Biochemist: How does a binder grip a surface that mixes many carboxylates with exposed hydrophobic side chains? Burying a charge without a partner is costly, and that is the problem this site poses. It belongs to a cytoplasmic protein from Thermoactinomycetaceae, possibly just one domain of it.

The target sequence is: MKIKVPDFCYFFQDDVIFETSIGKGKTKNINIGTLNLPSGKIVACDPFLPDTDPFVKEIPSGNYPVILNIVHYVDDGDERIGAAKIKFKNSRAIRWEMALLDGQDLSKLEEDEIYGYPVNSGTGSFADQETFRKYISILDDNPQYEDLLLAEMEKNYAPTRDWCNFEIDSSLNIIAFKSGLGDGFYPSYWGYDENNEVCCLVTDFGLFVDE

The 70-residue starting minibinder is: MEILDYEIEFFEEDGRQRFSITVWFEDKDGEEYVLEFEFLLNAKPDEEEQEAQALKMLPRVIRMIERRYG

Folding the sequences together gives this model.
């Protein structure tokens, strides 16, 4: 099945002006830190309702920058996170593939359907599977530990978005961010470069195109 | 805040097993709310694993509601 996605390479440029039914937006992109991936098994989830189920595709272990796309809405000054990107290589993506969890099958989707992860607290995240396993273990013993994540997000708050680079220990972190307009199911996409190598992973919060 | 009731439902959608947690609650002013949250299950969970995942998530949902509605 042919996957139709927004032109992420275009929107991940600063000062792009675009319009949708939501309003007129202008992009700004920021590097919010380096994500440690010791196993290379990437989990995307709502960090207040966390999961350990990783994408099927694995990435070489390492440390990779995370870039947030922020949309500034011209008419009311509202700011929303339109997408979050893990950058594995400096090369440019020319092809996109929907990121899948184990058991998901692209051939079973209708034309307007996507696979995605649930966001029920208006917050998405990226982390390694090992990191979320440890985070959940800590939460099982001390549920108030998540208040530290909330506090780190508050440091970057502006109406109506925030984010953080939350360190669990010296080598494990969760990068968390508001999910566009809030709750939903959000798809992620692997970007492939001209050498057919994976260069990035993007979670799309649905602000770039209508529908 | 006071939890009035909750419901956990299991279903399949988009090639994955899913569950929802619906919570009825009352804030400190007596105002009643209902919220529904949807989650994915691991691929091919047996009944015990399915139930364990939902029961582990329930207190997190309640804590999120407490944070939001006091």
């Amino acid at each position: 099945m042919k996957i139709k996605v927004p032109d992420f390479c275009y929107f991940f440029q600063d000062d792009v002006i675009f319009e949708t039914s939501i309003g007129k937006g202008k992009t700004k992109n920021i590097n919010i830190g380096t994500l440690n991936l010791p196993s290379g098994k990437i989990v995307a989830c709502d960090p207040f309702l966390p999961d350990t189920d990783p994408f099927v595709k694995e990435i070489p272990s390492g440390n990779y920058p995370v870039i947030l796309n922020i949309v500034h809405y011209v008419d009311d000054g509202d700011e929303r996170i339109g997408a979050a990107k893990i950058k594995f290589k400096n090369s440019r993506a020319i092809r996109w593939e929907m990121a899948l969890l184990d058991g998901q099958d692209l051939s079973k989707l209708e034309e307007d359907e996507i696979y995605g992860y649930p966001v029920n607290s208006g917050t998405g995240s990226f982390a390694d599977q090992e990191t979320f396993r440890k985070y959940i273990s800590i939460l099982d013993d001390n549920p108030q530990y998540e208040d530290l994540l909330l506090a780190e997000m508050e440091k970057n708050y502006a109406p109506t978005r925030d984010w953080c680079n939350f360190e669990i220990d010296s080598s494990l972190n969760i990068i968390a961010f508001k999910s566009g307009l809030g709750d939903g199911f959000y798809p992620s996409y692997w970007g492939y470069d001209e050498n057919n190598e994976v260069c990035c992973l993007v979670t799309d919060f649905g602000l770039f195109v209508d529908e | 805040m006071e939890i009035l009731d909750y419901e956990i439902e299991f279903f399949e959608e988009d090639g994955r097993q899913r569950f929802s947690i619906t919570v009825w609650f009352e804030d400190k002013d007596g105002e009643e709310y209902v919220l529904e949250f949807e989650f994915l299950l691991n691929a091919k969970p047996d009944e015990e694993e399915q139930e364990a995942q939902a029961l582990k998530m329930l207190p997190r949902v309640i804590r999120m509601i407490e944070r939001r509605y006091g």

Structural biologist: Every structure and outcome here comes from computational prediction, with nothing measured in an assay. Each variant is compared with the baseline, the best design up to that point.

Biochemist: Take binder Glu38 to Ile with Leu40 to Ala. Glu38 makes a backbone hydrogen bond to target Asn120 and rests on Phe185, while Leu40 lies against target Pro118. True or false: predicted binding weakens.

Structural biologist: True, by a lot, and no reliable pose emerges. Losing leucine's bulk may loosen this strand's fit, but either mutation could be responsible.

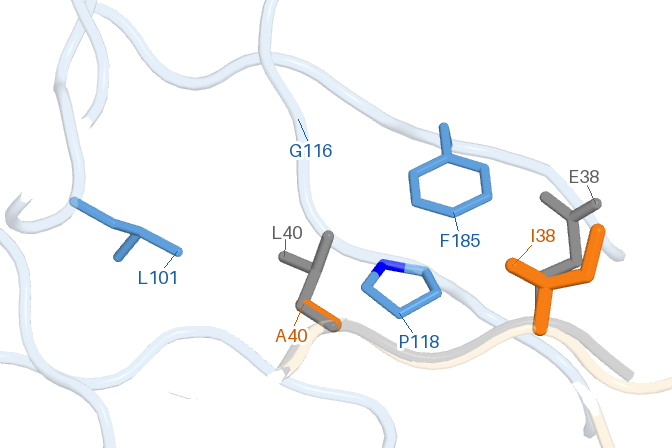
Binder Leu40 to Ala and Glu38 to Ile, overlaid on the baseline pose near target Pro118 and Phe185, with old side chains gray, new ones orange and target residues blue. Dashes in these pictures mark polar contacts in a single prediction; the description keeps to bonds found in a majority of the models.

Biochemist: Suppose the binder's helix acquires Arg60 to Tyr and Arg67 to His. Arg60 forms a salt bridge with target Asp140; Arg67 forms one with target Glu146 and touches Leu150. Which way does binding move?

Structural biologist: Sharply downward in the prediction, with no dependable placement. Both replacements are largely neutral, so they probably cannot satisfy those carboxylates.

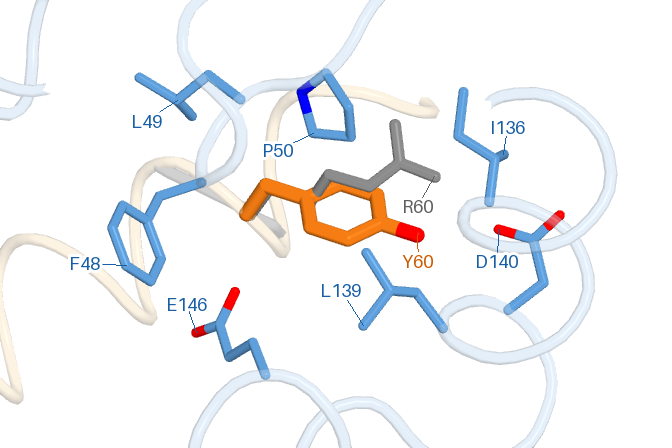
Binder Arg60 to Tyr, overlaid on the baseline pose near target Pro50, Ile136 and Asp140.

Biochemist: Would you keep binder Ile3 to Val with Met64 to Val? Ile3 has no stable target contact, and helix residue Met64 sits against target Leu49, Asn120 and Ser121.

Structural biologist: Keep it; predicted binding improves, making this the baseline. Val64 retains target Leu49 and Ser121, while Val3 stays out of contact. Binder Arg60 gains target Pro50, and binder Arg16 leaves target Gln104. Compact valine may let the helix settle better, though its effect isn't isolated.

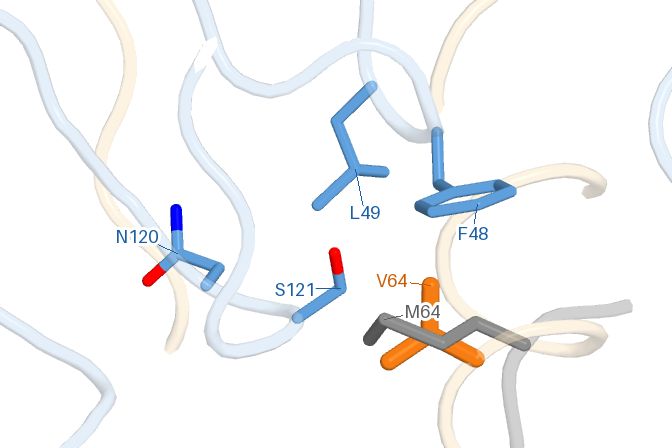
Binder Met64 to Val beside target Leu49, Asn120 and Ser121.

Biochemist: Does binder Arg16 to Glu with Lys56 to Leu sacrifice strength? Arg16 now lacks a steady partner, and Lys56 pairs with target Asp140.

Structural biologist: Yes, predicted strength falls. Glu16 hydrogen-bonds to target Gln104 and touches Tyr115, but Leu56 holds nothing. The new contacts apparently don't repay a lost salt bridge and extra negative charge near an acidic surface.

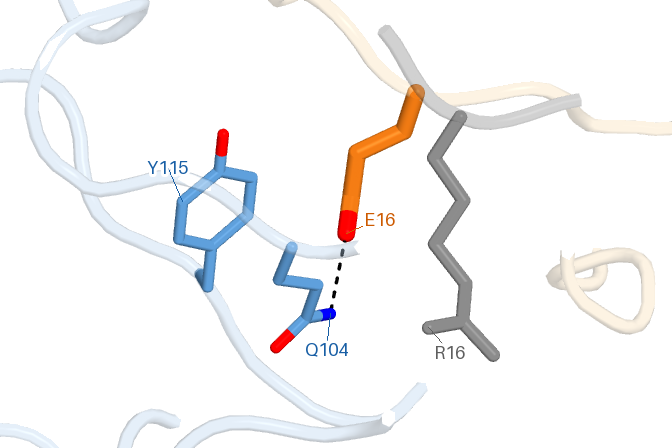
Binder Arg16 to Glu near target Gln104 and Tyr115, with the old binder overlaid on the new pose.

Biochemist: What is the net effect of binder Arg60 to Glu with Val64 to Ala? Arg60 contacts target Pro50 and Asp140, and Val64 contacts target Leu49 and Ser121.

Structural biologist: A large predicted loss. The binder docks differently, with Glu60 on target Phe185 and Ala64 on target Pro118. Repulsion from Asp140 and thinner packing against Leu49 could both dislodge the helix.

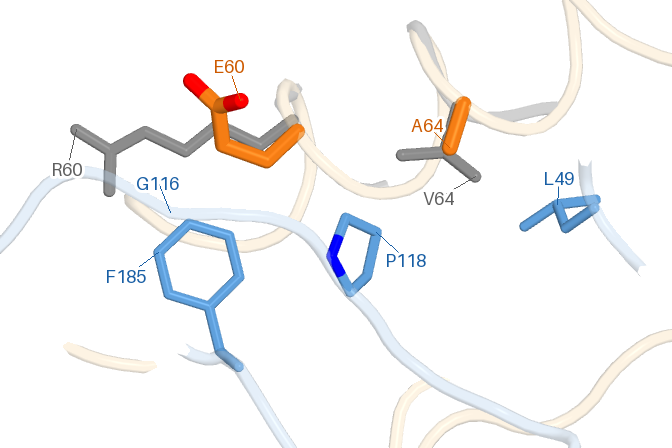
Binder Arg60 to Glu and Val64 to Ala near target Pro118 and Phe185, with the old binder overlaid on the new pose.

Biochemist: Consider binder Phe39 to Leu, Val64 to Phe and Arg68 to His. Strand residue Phe39 shares target Leu49 with Val64, while Arg68 touches target Ser121 and pairs with Asp183. True or false: modelled binding is weaker.

Structural biologist: True, much weaker, and the pose is unresolved. A ring at 64 may crowd the interface, and histidine is a poor partner for aspartate, but the causes can't be separated.

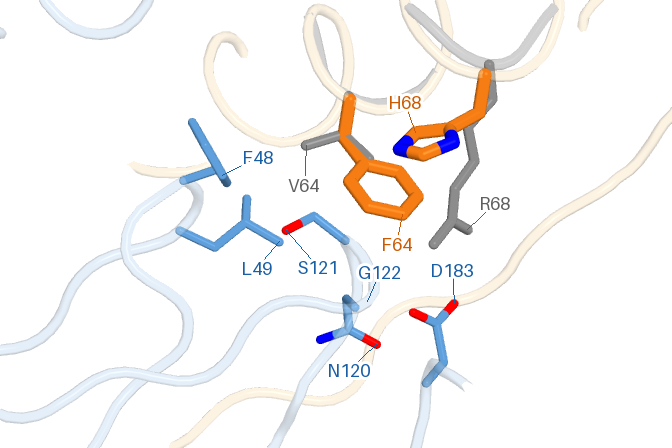
Binder Val64 to Phe and Arg68 to His, overlaid on the baseline pose near target Leu49, Ser121 and Asp183.

Biochemist: Imagine binder Arg16 to Lys, Val61 to Ile and Arg63 to Gln. Arg16 is unengaged, Val61 grazes target Leu49, and Arg63 touches target Pro143 and bridges Glu146 and Asp147. Where does binding go?

Structural biologist: Far down, the prediction says, and the pose changes. Lys16 remains unengaged, Ile61 still grazes Leu49, and Gln63 finds no lasting partner. The lost charge at 63 is the likeliest cause.

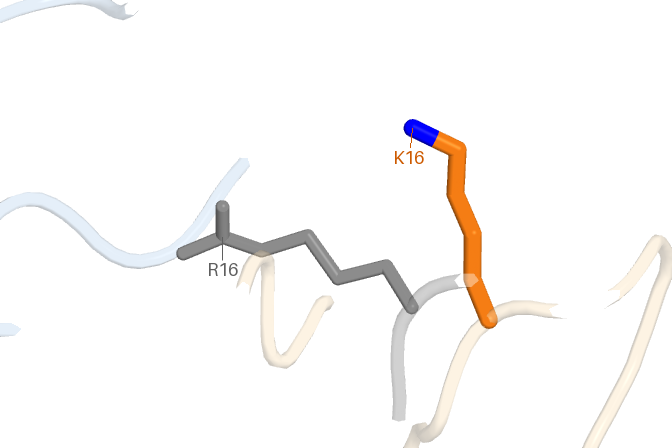
Binder Arg16 to Lys, with the old binder overlaid on the new pose and no target residue near enough to draw.

Biochemist: Keep or drop binder Arg60 to Ile with Arg68 to Ile? These arginines pair with target Asp140 and Asp183, respectively.

Structural biologist: Drop it; predicted binding suffers badly, with no trustworthy pose. Isoleucine can mimic part of arginine's hydrocarbon stem, but presumably leaves those aspartates uncompensated.

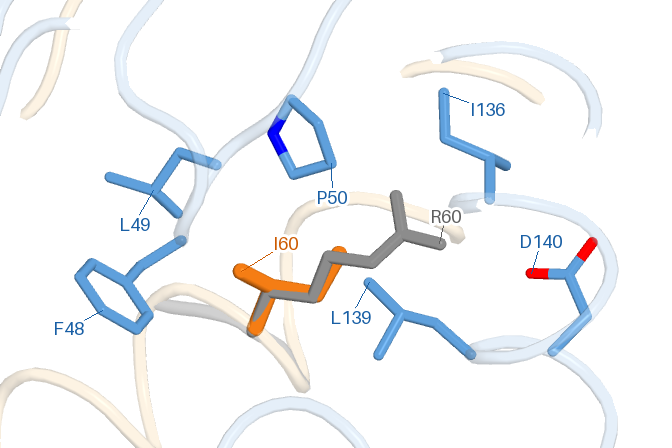
Binder Arg60 to Ile, overlaid on the baseline pose near target Pro50, Ile136 and Asp140.

Biochemist: Does binder Asn42 to Asp with Met57 to Leu cost strength? Loop residue Asn42 brushes target Asp53, and Met57 rests on target Leu49.

Structural biologist: Yes, modelled binding weakens. Leu57 still meets Leu49, but Asp42 puts a like charge beside Asp53, and binder Lys56 loses its bridge to target Asp140. Repulsion, a subtly shifted helix, or both could explain it.

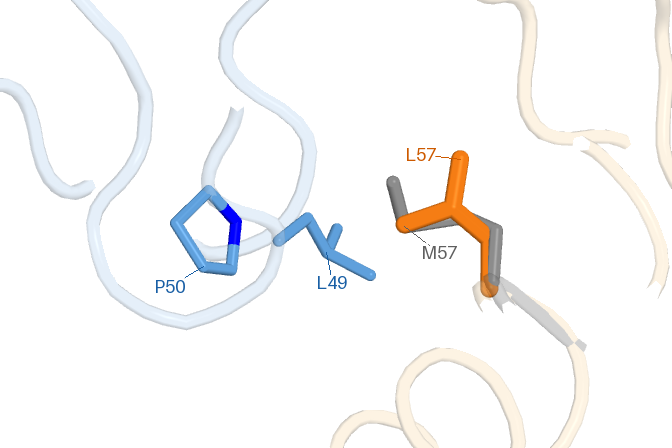
Binder Met57 to Leu beside target Leu49 and Pro50.

Biochemist: What is the net result of binder Arg60 to Tyr with Arg67 to Ala? Arg60 holds target Asp140, while Arg67 bridges target Glu146 and Asp147 and lies along Leu150.

Structural biologist: A heavy predicted loss. In a different pose, Tyr60 meets target Gly184 and Tyr186, and Ala67 meets target Phe185. Without these charges, the helix seems to lose its hold on the acidic patch.

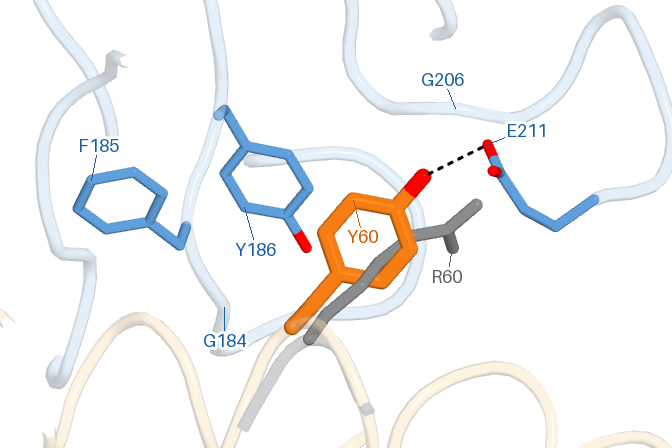
Binder Arg60 to Tyr near target Gly184 and Tyr186, with the old binder overlaid on the new pose.

Biochemist: Try binder Leu40 to Ile, Arg63 to Ala and Arg68 to Tyr. Leu40 now only skims target Leu101 and Gly116; Arg63 pairs with target Glu146 and Asp147, and Arg68 with target Asp183. True or false: expected binding drops.

Structural biologist: True, steeply, and the binder can't be placed with confidence. Removing the arginines probably matters more than reshaping a marginal leucine.

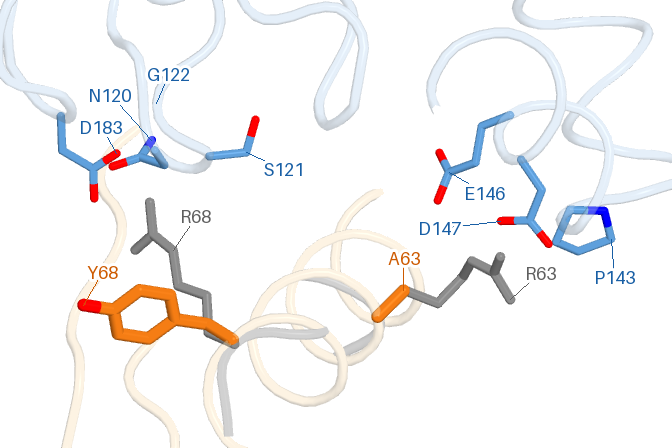
Binder Arg68 to Tyr and Arg63 to Ala, overlaid on the baseline pose near target Glu146, Asp147 and Asp183.

Biochemist: If the baseline takes Asp14 to Gly and Leu40 to Trp, which way does binding move? Loop residue Asp14 has no regular partner, and Leu40 has those glancing contacts.

Structural biologist: Downward, as predicted. Gly14 makes a backbone hydrogen bond to target Tyr115. Trp40 lies against target Tyr115 and Phe185 and hydrogen-bonds to the Gly116 backbone. However, binder Glu38 loses its backbone bond to target Asn120. The contacts don't clearly explain the decline.

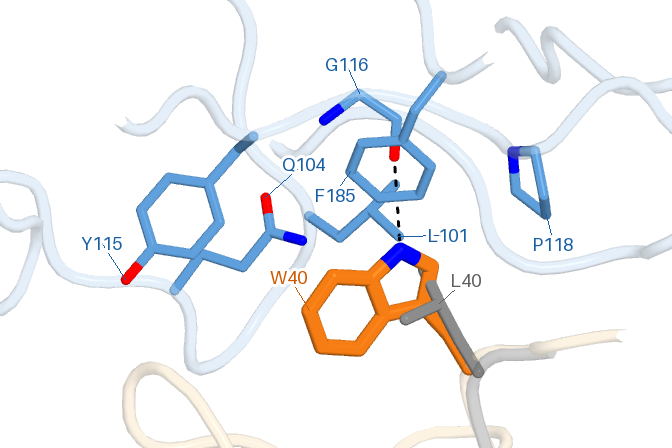
Binder Leu40 to Trp among target Tyr115, Gly116 and Phe185.

Biochemist: Would you keep binder Glu38 to Asp with Arg67 to Lys? Glu38 has that backbone bond to target Asn120, and Arg67 engages target Glu146, Asp147 and Leu150.

Structural biologist: Drop it; computed binding suffers. Asp38 keeps the backbone bond, and binder Arg16 regains target Gln104. Lys67 preserves the salt bridges but no longer packs against Glu146 or Leu150. Arginine's shape may therefore matter here alongside its charge, though Asp38 could contribute.

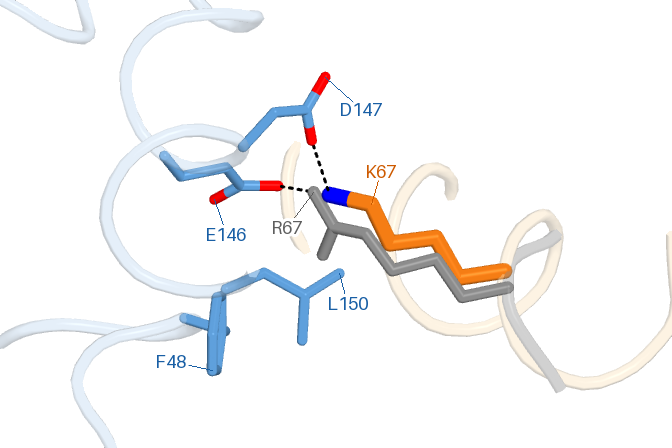
Binder Arg67 to Lys beside target Glu146, Asp147 and Leu150.

Biochemist: Does binder Leu40 to Arg with Arg68 to Lys sacrifice strength? Leu40 skims target Leu101 and Gly116, and Arg68 contacts target Ser121 and Asp183.

Structural biologist: No, predicted strength improves, and this becomes the baseline. Arg40 pairs with target Asp53, lies on Leu101 and hydrogen-bonds to the Asp102 backbone. Lys68 keeps target Asp183 and bonds to the Asn120 backbone. Binder Phe37 and Lys56 gain packing against target Leu49 and Asp140, respectively, while binder Glu38, Arg60 and Arg63 release target Asn120, Pro50 and Pro143. Arginine plausibly suits position 40 because its stem covers leucine while its tip reaches polar groups, but Lys68 may share the credit.

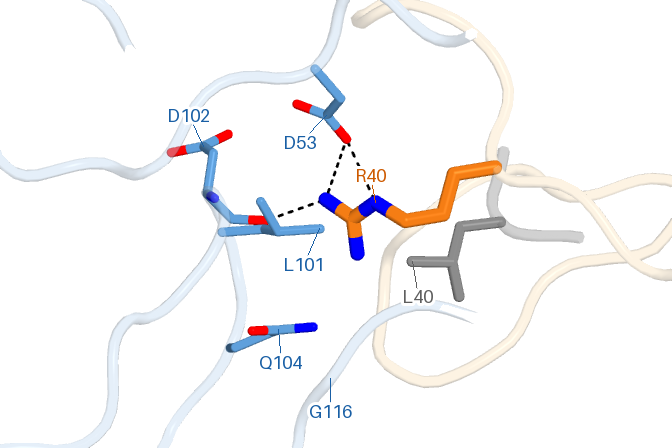
Binder Leu40 to Arg beside target Asp53, Leu101 and Asp102.

Biochemist: What is the net effect of binder Phe39 to Leu with Arg60 to Glu? Phe39 rests on target Leu49, and Arg60 pairs with target Asp140.

Structural biologist: A large modelled loss, with the binder repositioned. Leu39 meets target Gly184 and Phe185; Glu60 hydrogen-bonds to target Gln104 and touches Phe185. Charge reversal opposite Asp140 is again a suspect, though leucine may also cover Leu49 less well.

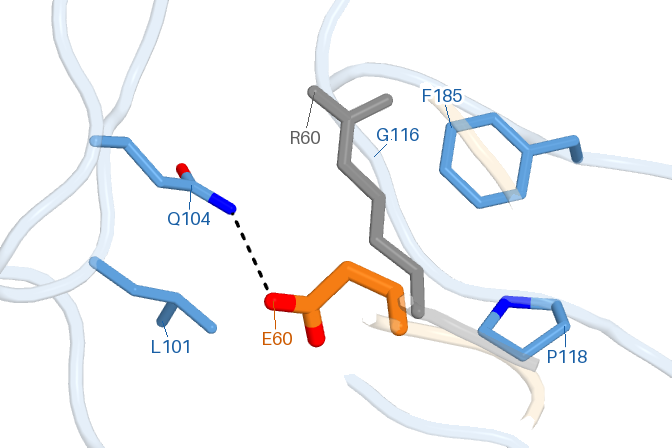
Binder Arg60 to Glu near target Gln104 and Phe185, with the old binder overlaid on the new pose.

Biochemist: Take binder Arg63 to Tyr with Val64 to His. Arg63 bridges target Glu146 and Asp147, and Val64 sits against target Leu49 and Ser121. True or false: predicted binding loosens.

Structural biologist: True, greatly, and no convincing pose appears. Tyrosine lacks the charge, and histidine probably brings too much bulk and polarity beside Leu49.

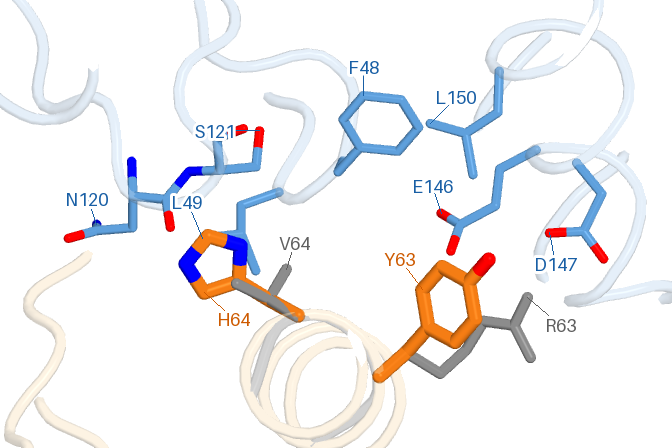
Binder Arg63 to Tyr and Val64 to His, overlaid on the baseline pose near target Leu49, Glu146 and Asp147.

Biochemist: Suppose the binder acquires Arg18 to Ser, Asn42 to Gln and Lys44 to Gln. Asn42 just reaches target Thr52, and the others have no persistent contact. Which direction does binding take?

Structural biologist: Upward in the prediction, so these mutations enter the baseline. Gln42 hydrogen-bonds to target Asp51 and Thr52, and binder Arg16 gains a salt bridge to target Asp102. Ser18 and Gln44 stay unengaged. Glutamine's extra methylene probably brings a neutral amide within reach of the acidic loop, though it isn't tested alone.

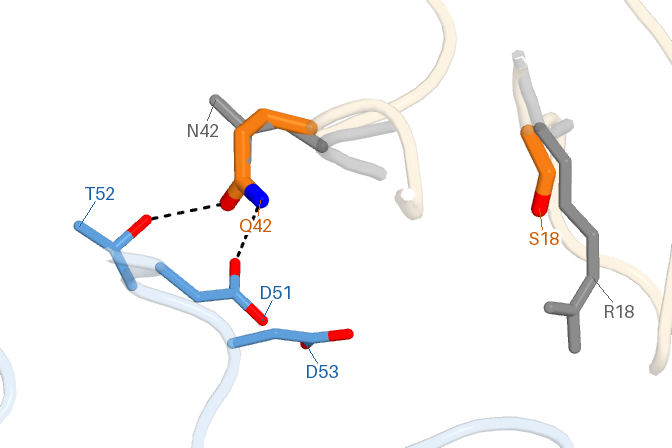
Binder Asn42 to Gln and Arg18 to Ser, with target Asp51, Thr52 and Asp53.

Biochemist: Keep or drop binder Tyr33 to Arg with Glu47 to Pro? Neither original residue touches the target consistently.

Structural biologist: Either way; predicted binding is about the same, and the baseline stands. Neither replacement engages the target, suggesting that extra positive charge does little without a partner.

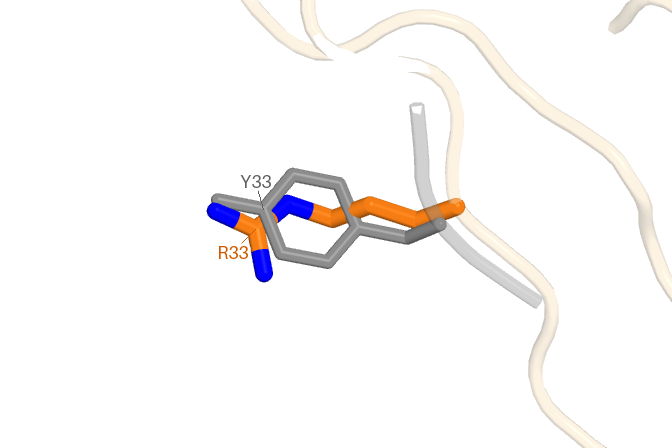
Binder Tyr33 to Arg, with no target residue near enough to draw.

Biochemist: Which design comes out best overall?

Structural biologist: The one carrying Ile3 to Val, Arg18 to Ser, Leu40 to Arg, Asn42 to Gln, Lys44 to Gln, Met64 to Val and Arg68 to Lys. Its modelled interface is confident, and its predicted binding is far better than the starting design's.

Its sequence is: MEVLDYEIEFFEEDGRQSFSITVWFEDKDGEEYVLEFEFRLQAQPDEEEQEAQALKMLPRVIRVIERKYG

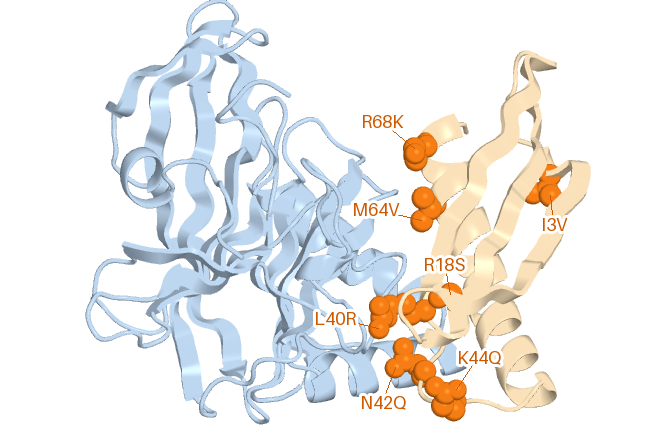
The final complex, with the target pale blue, the binder pale orange and side chains that differ from the start as orange spheres.

Biochemist: So what does this target want from a binder?

Structural biologist: The predictions favor a hydrophobic center flanked by well-placed positive charges. Binder Phe37, Phe39, Met57 and a compact Val64 surround target Leu49. Along the binder's helix, Lys56 and Arg60 meet target Asp140, Arg63 meets Glu146, Arg67 meets Glu146, Asp147 and Leu150, and Lys68 meets Asp183. From the binder's strands, Arg16 and Arg40 engage the acidic patch at target Asp53 and Asp102, while the binder's loop offers a neutral Gln42 to target Asp51 and Thr52.

They disfavor neutralizing or reversing the helix's interface charges, placing a ring or alanine at 64, and putting an acid beside target Asp53. Because the mutations come in groups, these preferences are inferences, best supported where they recur: every variant that removes Arg60 or Arg63 is predicted to bind far less well.